# Designing a minibinder against a phage protein

Target phage protein: MAELKNTITSVESTVKVTSKIKESTNLEGTVDIEKDGMKQTVLTISCNLTQNTVANVQTYPTNPNNMQLFFDNQEAAEAEVEKFRKIAKEKGKGLNCFVF

Starting binder: SDPREFRRWQSRVHLDALREALLDLERNPGRFTEEIARNFALEFFRNRDGLSDSELERAAAVVAPKYPRVFKRAEREARAARERQ

Predicted complex (target, then binder):
């Protein structure tokens, strides 16, 4: 019996597996107005912070029937939105997320 | 009050936030990457009608020393997006 010499020419196969991780944080808040012992939420506020991007603080009315209550107290309500924006800007620094 | 008054308020707050962002970037112009600069420029051109030519010139001046073509590309992108609707 003749011995077979096995010569295996290996074909080198190159496989690259990579991944990317992108951090995000969602901030949500409300603006409440208390009048005559009754508290009503007039705005919801949100900001989605994603790593290495730009984010905008968004405001939404909670109820069409509360729009006049918001406008009657607009300066104070705006001040609360600005407090939220400052918090969002501070959290954005840790994500390299430019917030406005 | 009516829904259009609320939308005008939202727009005013948005524009004021962009103007504050411009002031921040004028004070610290090296704070962001090309991607952030591009997205900032896009926001300015998307809101072009509410901003003055001077404000756009100031925004370009902040971005151009480090990213000289970013504002021109962002203008083209914003115009193209408006035409597509």
């Amino acid at each position: 019996m003749a011995e077979l010499k096995n010569t295996i020419t290996s074909v080198e196969s190159t496989v690259k597996v990579t991944s990317k991780i992108k951090e995000s944080t969602n901030l949500e808040g409300t603006v409440d107005i208390e009048k005559d012992g009754m508290k009503q939420t007039v705005l919801t506020i949100s900001c989605n912070l994603t790593q290495n991007t730009v984010a905008n603080v968004q405001t939404y009315p909670t109820n069409p029937n509360n729009m006049q209550l918001f406008f009657d107290n607009q300066e104070a309500a705006e001040a609360e939105v600005e407090k939220f924006r400052k918090i969002a800007k501070e959290k954005g620094k840790g994500l390299n997320c430019f917030v406005f | 009050s009516d829904p259009r008054e609320f939308r005008r308020w939202q727009s005013r707050v948005h524009l004021d936030a962009l103007r504050e962002a411009l002031l921040d970037l004028e004070r610290n112009p090296g704070r962001f990457t090309e991607e952030i600069a591009r997205n900032f420029a896009l926001e300015f051109f998307r809101n072009r009608d509410g901003l003055s030519d001077s404000e756009l010139e100031r925004a370009a001046a902040v971005v151009a020393p480090k990213y000289p073509r970013v504002f021109k590309r962002a203008e083209r992108e914003a115009r193209a997006a408006r035409e597509r609707q």

Every structure and binding outcome here is a computer prediction, not a measurement.

## Around the target's Phe100 and Thr59

In which direction does swapping binder Glu43 to Phe push predicted binding? Downward, so the starting design remains the running best. Glu43, in the second helix, rests against target Phe100. The ring keeps that contact and adds target Asn56, so the contacts offer no clear explanation.

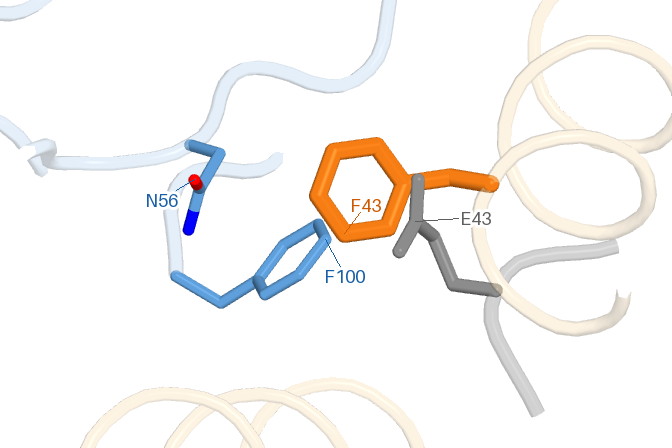
Glu43 to Phe beside target Asn56 and Phe100, with the old side chain gray, the new one orange and target residues blue. In every panel, a dashed line is a polar contact in that particular model; the text follows the consensus of the predictions, so the two can differ.

What is the expected outcome of Ala21 to Thr with Glu43 to Lys? Probably diminished binding, and both swaps are dropped. In the first helix, Thr21 trades alanine's contact with target Phe98 for Phe100 and a hydrogen bond to the Val99 backbone. Lys43 reverses the charge, keeps target Phe100 and adds Val54. Either swap could be responsible.

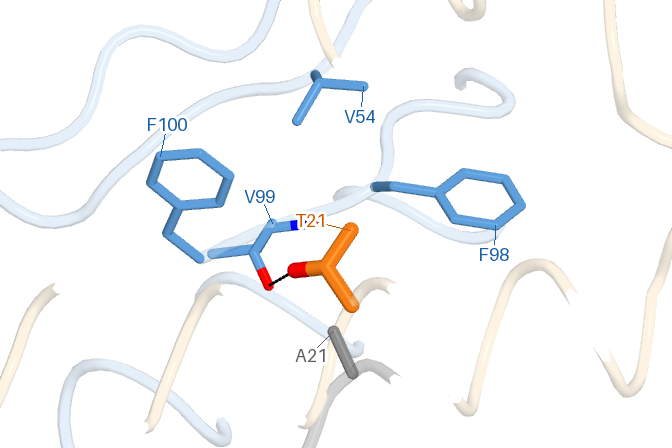
Ala21 to Thr, with target Val54, Phe98, Val99 and Phe100.

Is a colleague right that Gln10 to Tyr with Arg31 to Gln binds more poorly than the running best? No, predicted binding is comparable, and neither is adopted. Gln10 hydrogen-bonds to the target's Thr59 backbone, whereas tyrosine only grazes that stretch. Loop residue 31 goes from brushing target Asn96 to no lasting contact. The hydrogen bond appears dispensable here.

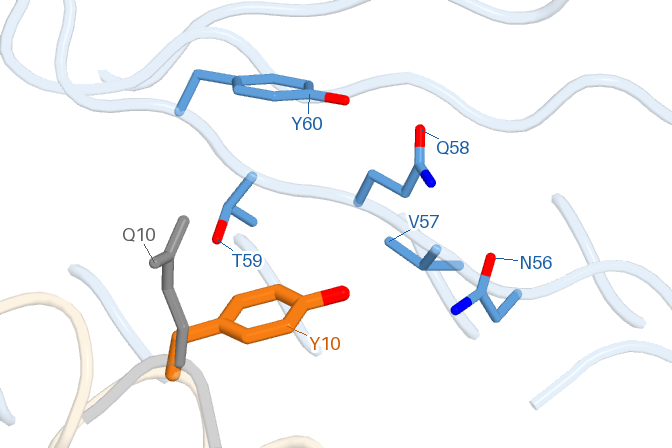
Gln10 to Tyr beside target residues Asn56 through Tyr60.

## The patch at the target's Phe70

Which way does Trp9 to Phe move predicted binding? Downward, so tryptophan stays. From the first helix, Trp9 lies against target Thr59, Phe70 and Glu78, and its ring NH can donate a hydrogen bond to Glu78. Phenylalanine still touches Phe70 and Glu78 but loses Thr59 and the bond, suggesting that reach, the donor or both matter.

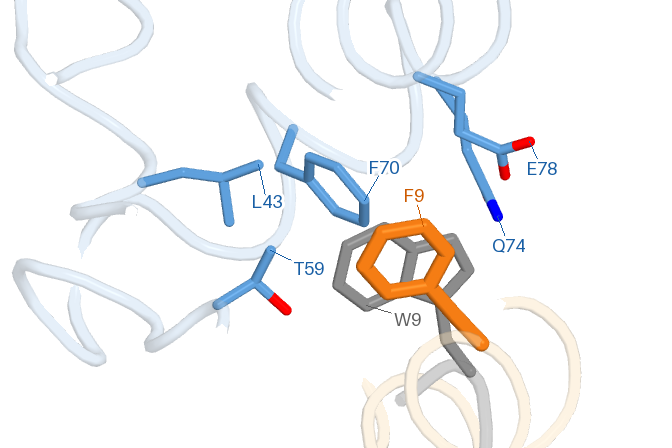
Trp9 to Phe, with target Leu43, Thr59, Phe70, Gln74 and Glu78.

What should we expect from Trp9 to Leu with Asn39 to Thr? Probably weaker binding, and the pair is discarded. Leu9 meets target Phe70 and Gln74 but gives up Thr59 and Glu78. Residue 39, in the second helix, touches target Val54 either way, making the missing tryptophan the likelier cause.

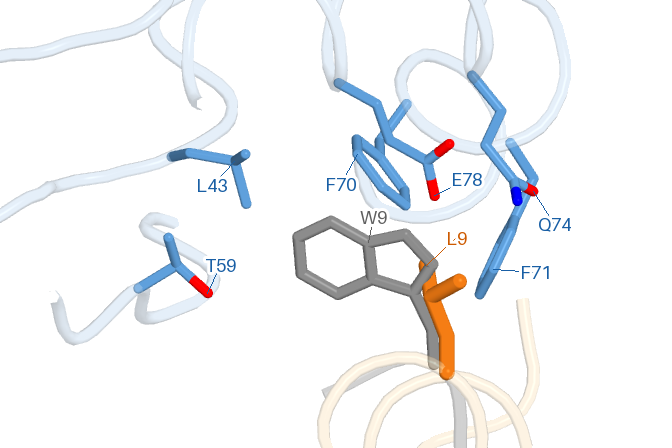
Trp9 to Leu amid target Leu43, Thr59, Phe70, Phe71, Gln74 and Glu78.

Does Glu5 to Pro with Trp9 to Val bind more poorly, as a colleague thinks? Yes, according to the prediction, so neither is kept. Pro5 retains glutamate's contact with target Phe71, but short Val9 only skims the patch that tryptophan covered. Binder Phe6 also loses target Phe71. Lost packing is a plausible cause, though proline may also disturb the helix.

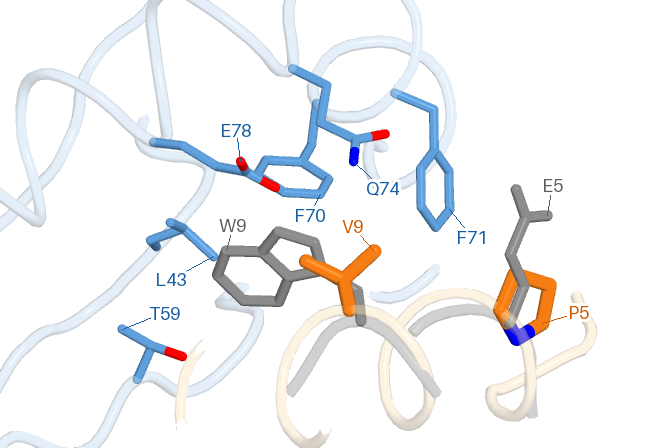
Trp9 to Val and Glu5 to Pro, with target Leu43, Thr59, Phe70, Phe71, Gln74 and Glu78.

## Along the target's Phe98 and Phe100

Where do Arg31 to Leu and Asn39 to Tyr send predicted binding? Nowhere; it stays about level, and the running best stands. Leu31 settles against target Phe98, where arginine only brushed Asn96. Tyr39 keeps target Val54 and adds Phe100. Extra hydrophobic contact does not automatically help.

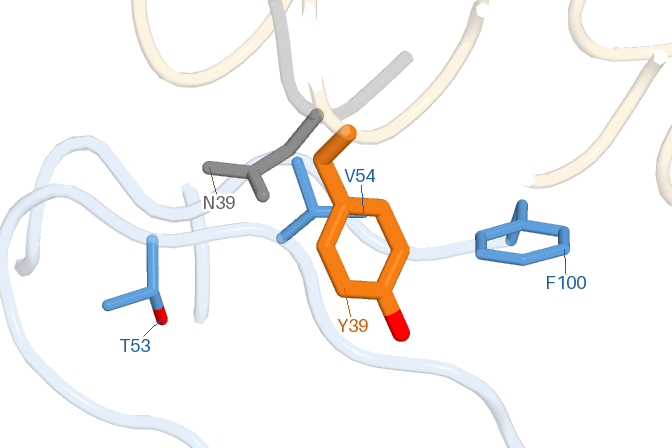
Asn39 to Tyr near target Thr53, Val54 and Phe100.

What is the expected outcome of His14 to Gln with Leu25 to Ala? Probably improved binding, and this becomes the running best. In the first helix, His14 hydrogen-bonds to target Asn56 and leans on Phe100, while Gln14 just grazes Asn56. Ala25 keeps leucine's contact with target Phe98, which binder Phe32 now reaches too. Trimming leucine may let the surfaces settle together, but this step cannot separate the swaps.

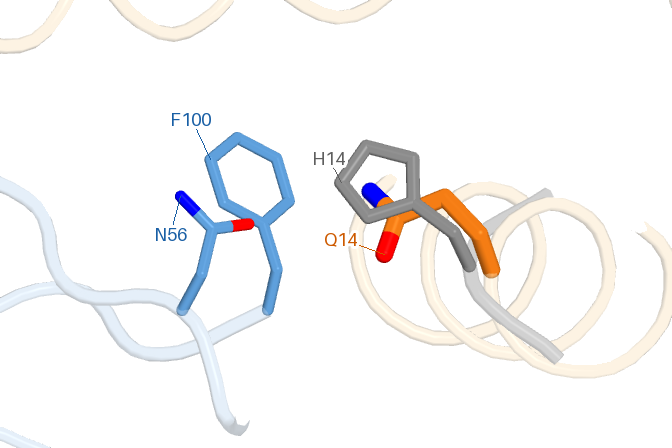
His14 to Gln beside target Asn56 and Phe100.

Is a colleague right that Leu18 to Ile with Phe40 to Gln binds more poorly than the running best? Yes, predicted binding falls sharply, and both are rejected. Residue 18 touches target Phe100 either way. Phe40 lies against target Phe98 and Phe100, but polar Gln40 holds no lasting contact, and its second-helix neighbors Ile36 and Asn39 lose contacts too. The ring probably anchors this helix.

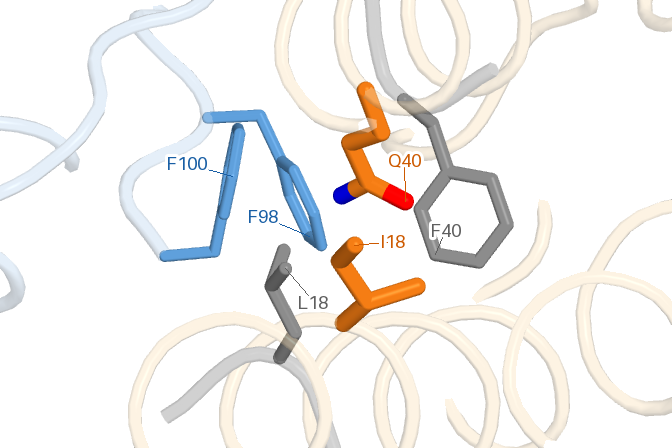
Phe40 to Gln and Leu18 to Ile near target Phe98 and Phe100, with the old binder overlaid on the new pose.

## Across both aromatic patches

In which direction does Trp9 to Tyr with Gln10 to His push predicted binding? Downward, so the pair is dropped. Tyr9 keeps target Phe70, Gln74 and Glu78 and adds Phe71, but loses Thr59 and the hydrogen bond to Glu78. His10 bonds to target Gln58 instead of the Thr59 backbone. Although its share is unknown, the result fits the earlier cost of replacing tryptophan.

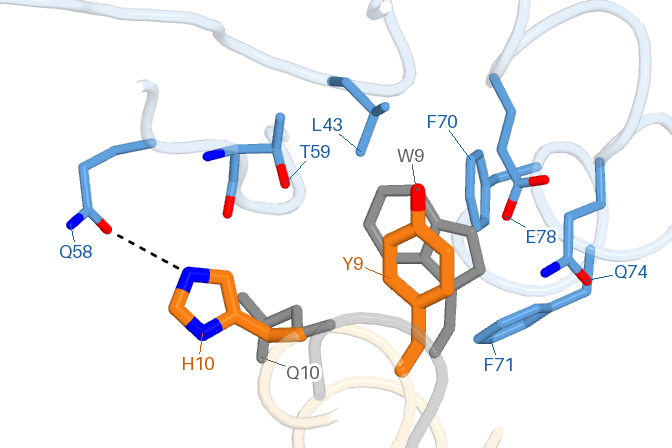
Trp9 to Tyr and Gln10 to His, with target Leu43, Gln58, Thr59, Phe70, Phe71, Gln74 and Glu78.

What should we expect from Glu5 to Leu with Glu43 to Gln? Probably diminished binding, leaving the running best unchanged. Leu5 still touches target Phe71. Gln43, similar to glutamate in shape but uncharged, leaves target Phe100 and only brushes Val54. Binder Ile36 also loses target Thr53 and Val54, so the second helix may sit less snugly.

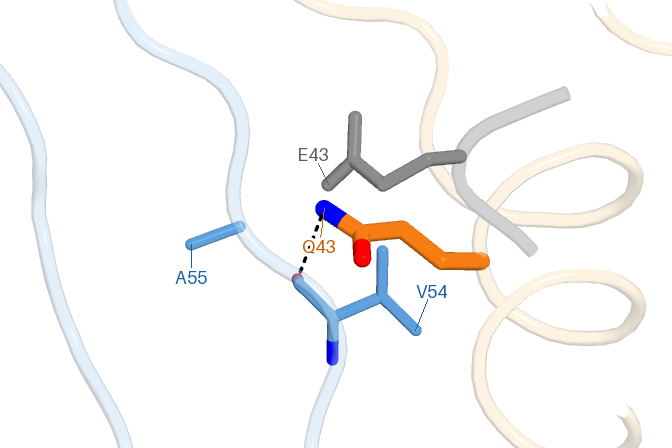
Glu43 to Gln near target Val54 and Ala55, with the old binder overlaid on the new pose.

Does Phe40 to Tyr bind more poorly, as a colleague suspects? No, it is predicted to bind more strongly and becomes the running best. Tyrosine keeps the ring against target Phe98, though the Phe100 contact drops out of this structure. No hydrogen bond to the target appears for the added hydroxyl, so the contacts leave the gain unexplained.

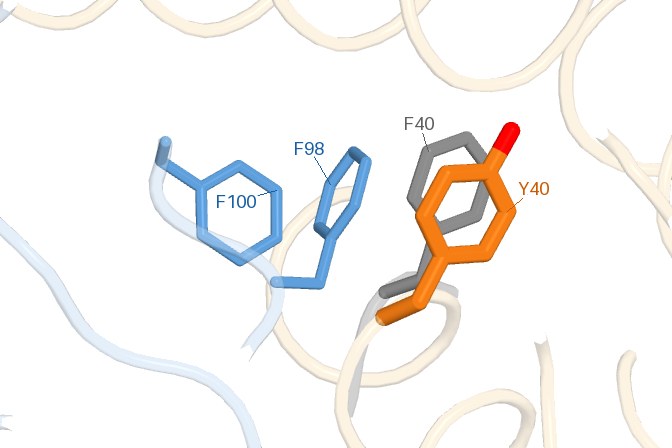
Phe40 to Tyr beside target Phe98 and Phe100.

Which way does Glu43 to Tyr move predicted binding? Downward, so glutamate stays. Tyrosine keeps target Phe100 and adds Val54 and Asn56, but farther off, binder Asp24 loses its salt bridge to target Lys89 and Ala25 leaves target Phe98. A local gain may come at the expense of the overall fit.

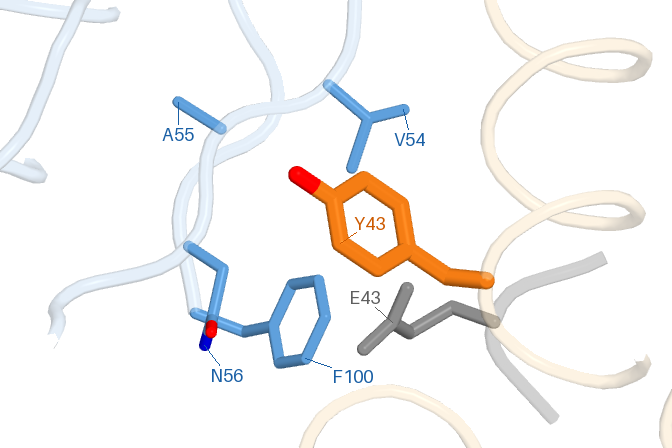
Glu43 to Tyr, with target Val54, Ala55, Asn56 and Phe100.

## The flanks at the target's Phe71 and Asn56

What is the expected outcome of Glu5 to Arg with Asn47 to Tyr? Probably improved binding, and both enter the running best. Arg5 rests on target Phe71 as glutamate did, and its positive charge may suit an aromatic face better. Binder Asp2 now meets target Met67 and Phe71, and binder Val13 meets target Glu78. Residue 47 has no lasting target contact in either form, though an indirect contribution is possible.

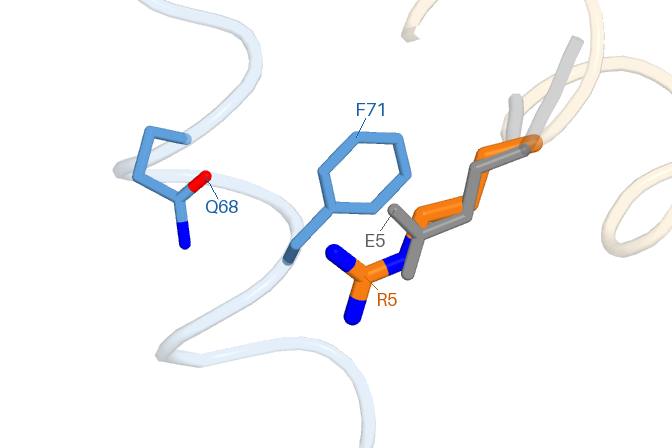
Glu5 to Arg beside target Gln68 and Phe71.

Is a colleague right that Glu43 to Tyr with Ser52 to Gly binds more poorly than the running best? Yes, predicted binding is weaker, and neither is adopted. Tyr43 keeps target Phe100 and gains a hydrogen bond to Asn56, but the salt bridge from binder Asp24 to target Lys89 again disappears. Binder loop residue 52 has no lasting target contact before or after.

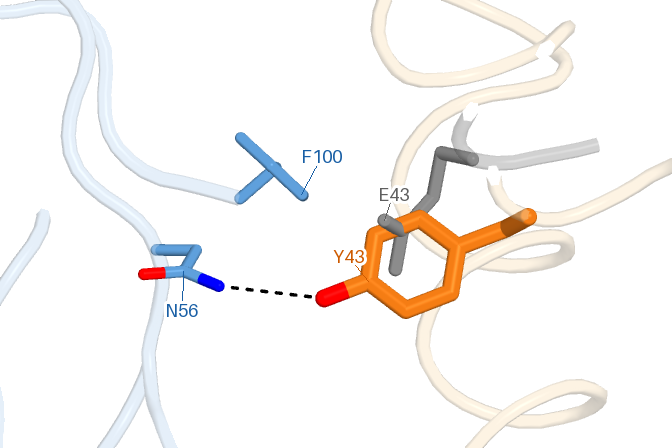
Glu43 to Tyr near target Asn56 and Phe100, with the old binder overlaid on the new pose.

Where do Glu43 to Tyr and Ala80 to Arg send predicted binding? Downward, so both are dropped. Residue 80, in the fourth helix, stays clear of the target. Tyr43 keeps target Phe100, adds Val54 and hydrogen-bonds to Asn56, while binder Gln14 loses the bond to Asn56 that it makes in the running best. Since tyrosine also lowers predicted binding on its own, it is the likelier cause.

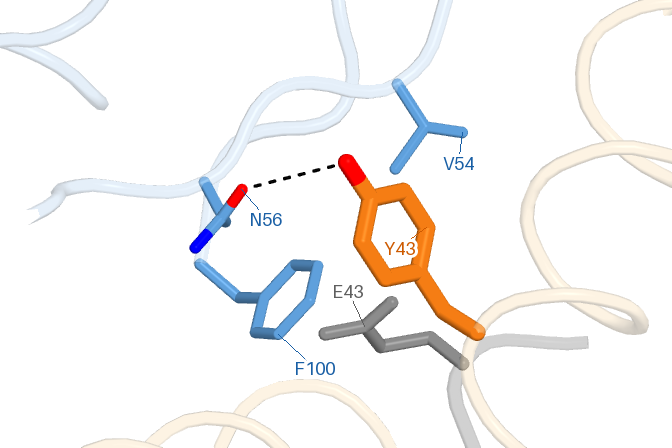
Glu43 to Tyr among target Val54, Asn56 and Phe100.

## What the target asks of a binder

The best design overall carries Glu5 to Arg, His14 to Gln, Leu25 to Ala, Phe40 to Tyr and Asn47 to Tyr. It is predicted to bind far better than the start, with a confidently modelled interface.

Final binder: SDPRRFRRWQSRVQLDALREALLDAERNPGRFTEEIARNYALEFFRYRDGLSDSELERAAAVVAPKYPRVFKRAEREARAARERQ

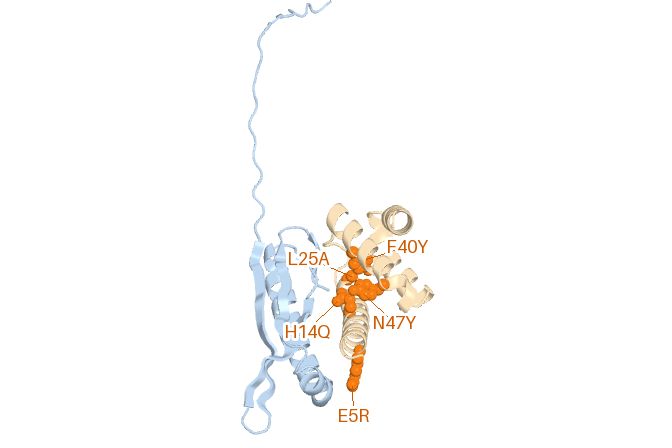
The final complex, with the target pale blue, the binder pale orange and side chains that differ from the start as orange spheres.

The predictions favor covering two aromatic patches. At the target's Phe70 and Phe71, binder Phe6 supplies hydrophobic packing, while Trp9 combines a broad ring with a hydrogen bond to target Glu78. At the target's Phe98 and Phe100, binder position 40 wants an aromatic ring, with tyrosine preferred over phenylalanine, supported by Leu18, Phe32 and small alanines at 21 and 25. Salt bridges from binder Arg12 to target Glu78 and binder Asp24 to target Lys89 flank this packing.

Gln14 with Ala25, and Arg5 with Tyr47, are favored as pairs, their individual contributions unknown. The predictions argue against shrinking Trp9, putting a nonaromatic polar residue at 40, or replacing Glu43: every design that replaces it fares worse, even when the new side chain touches more of the target.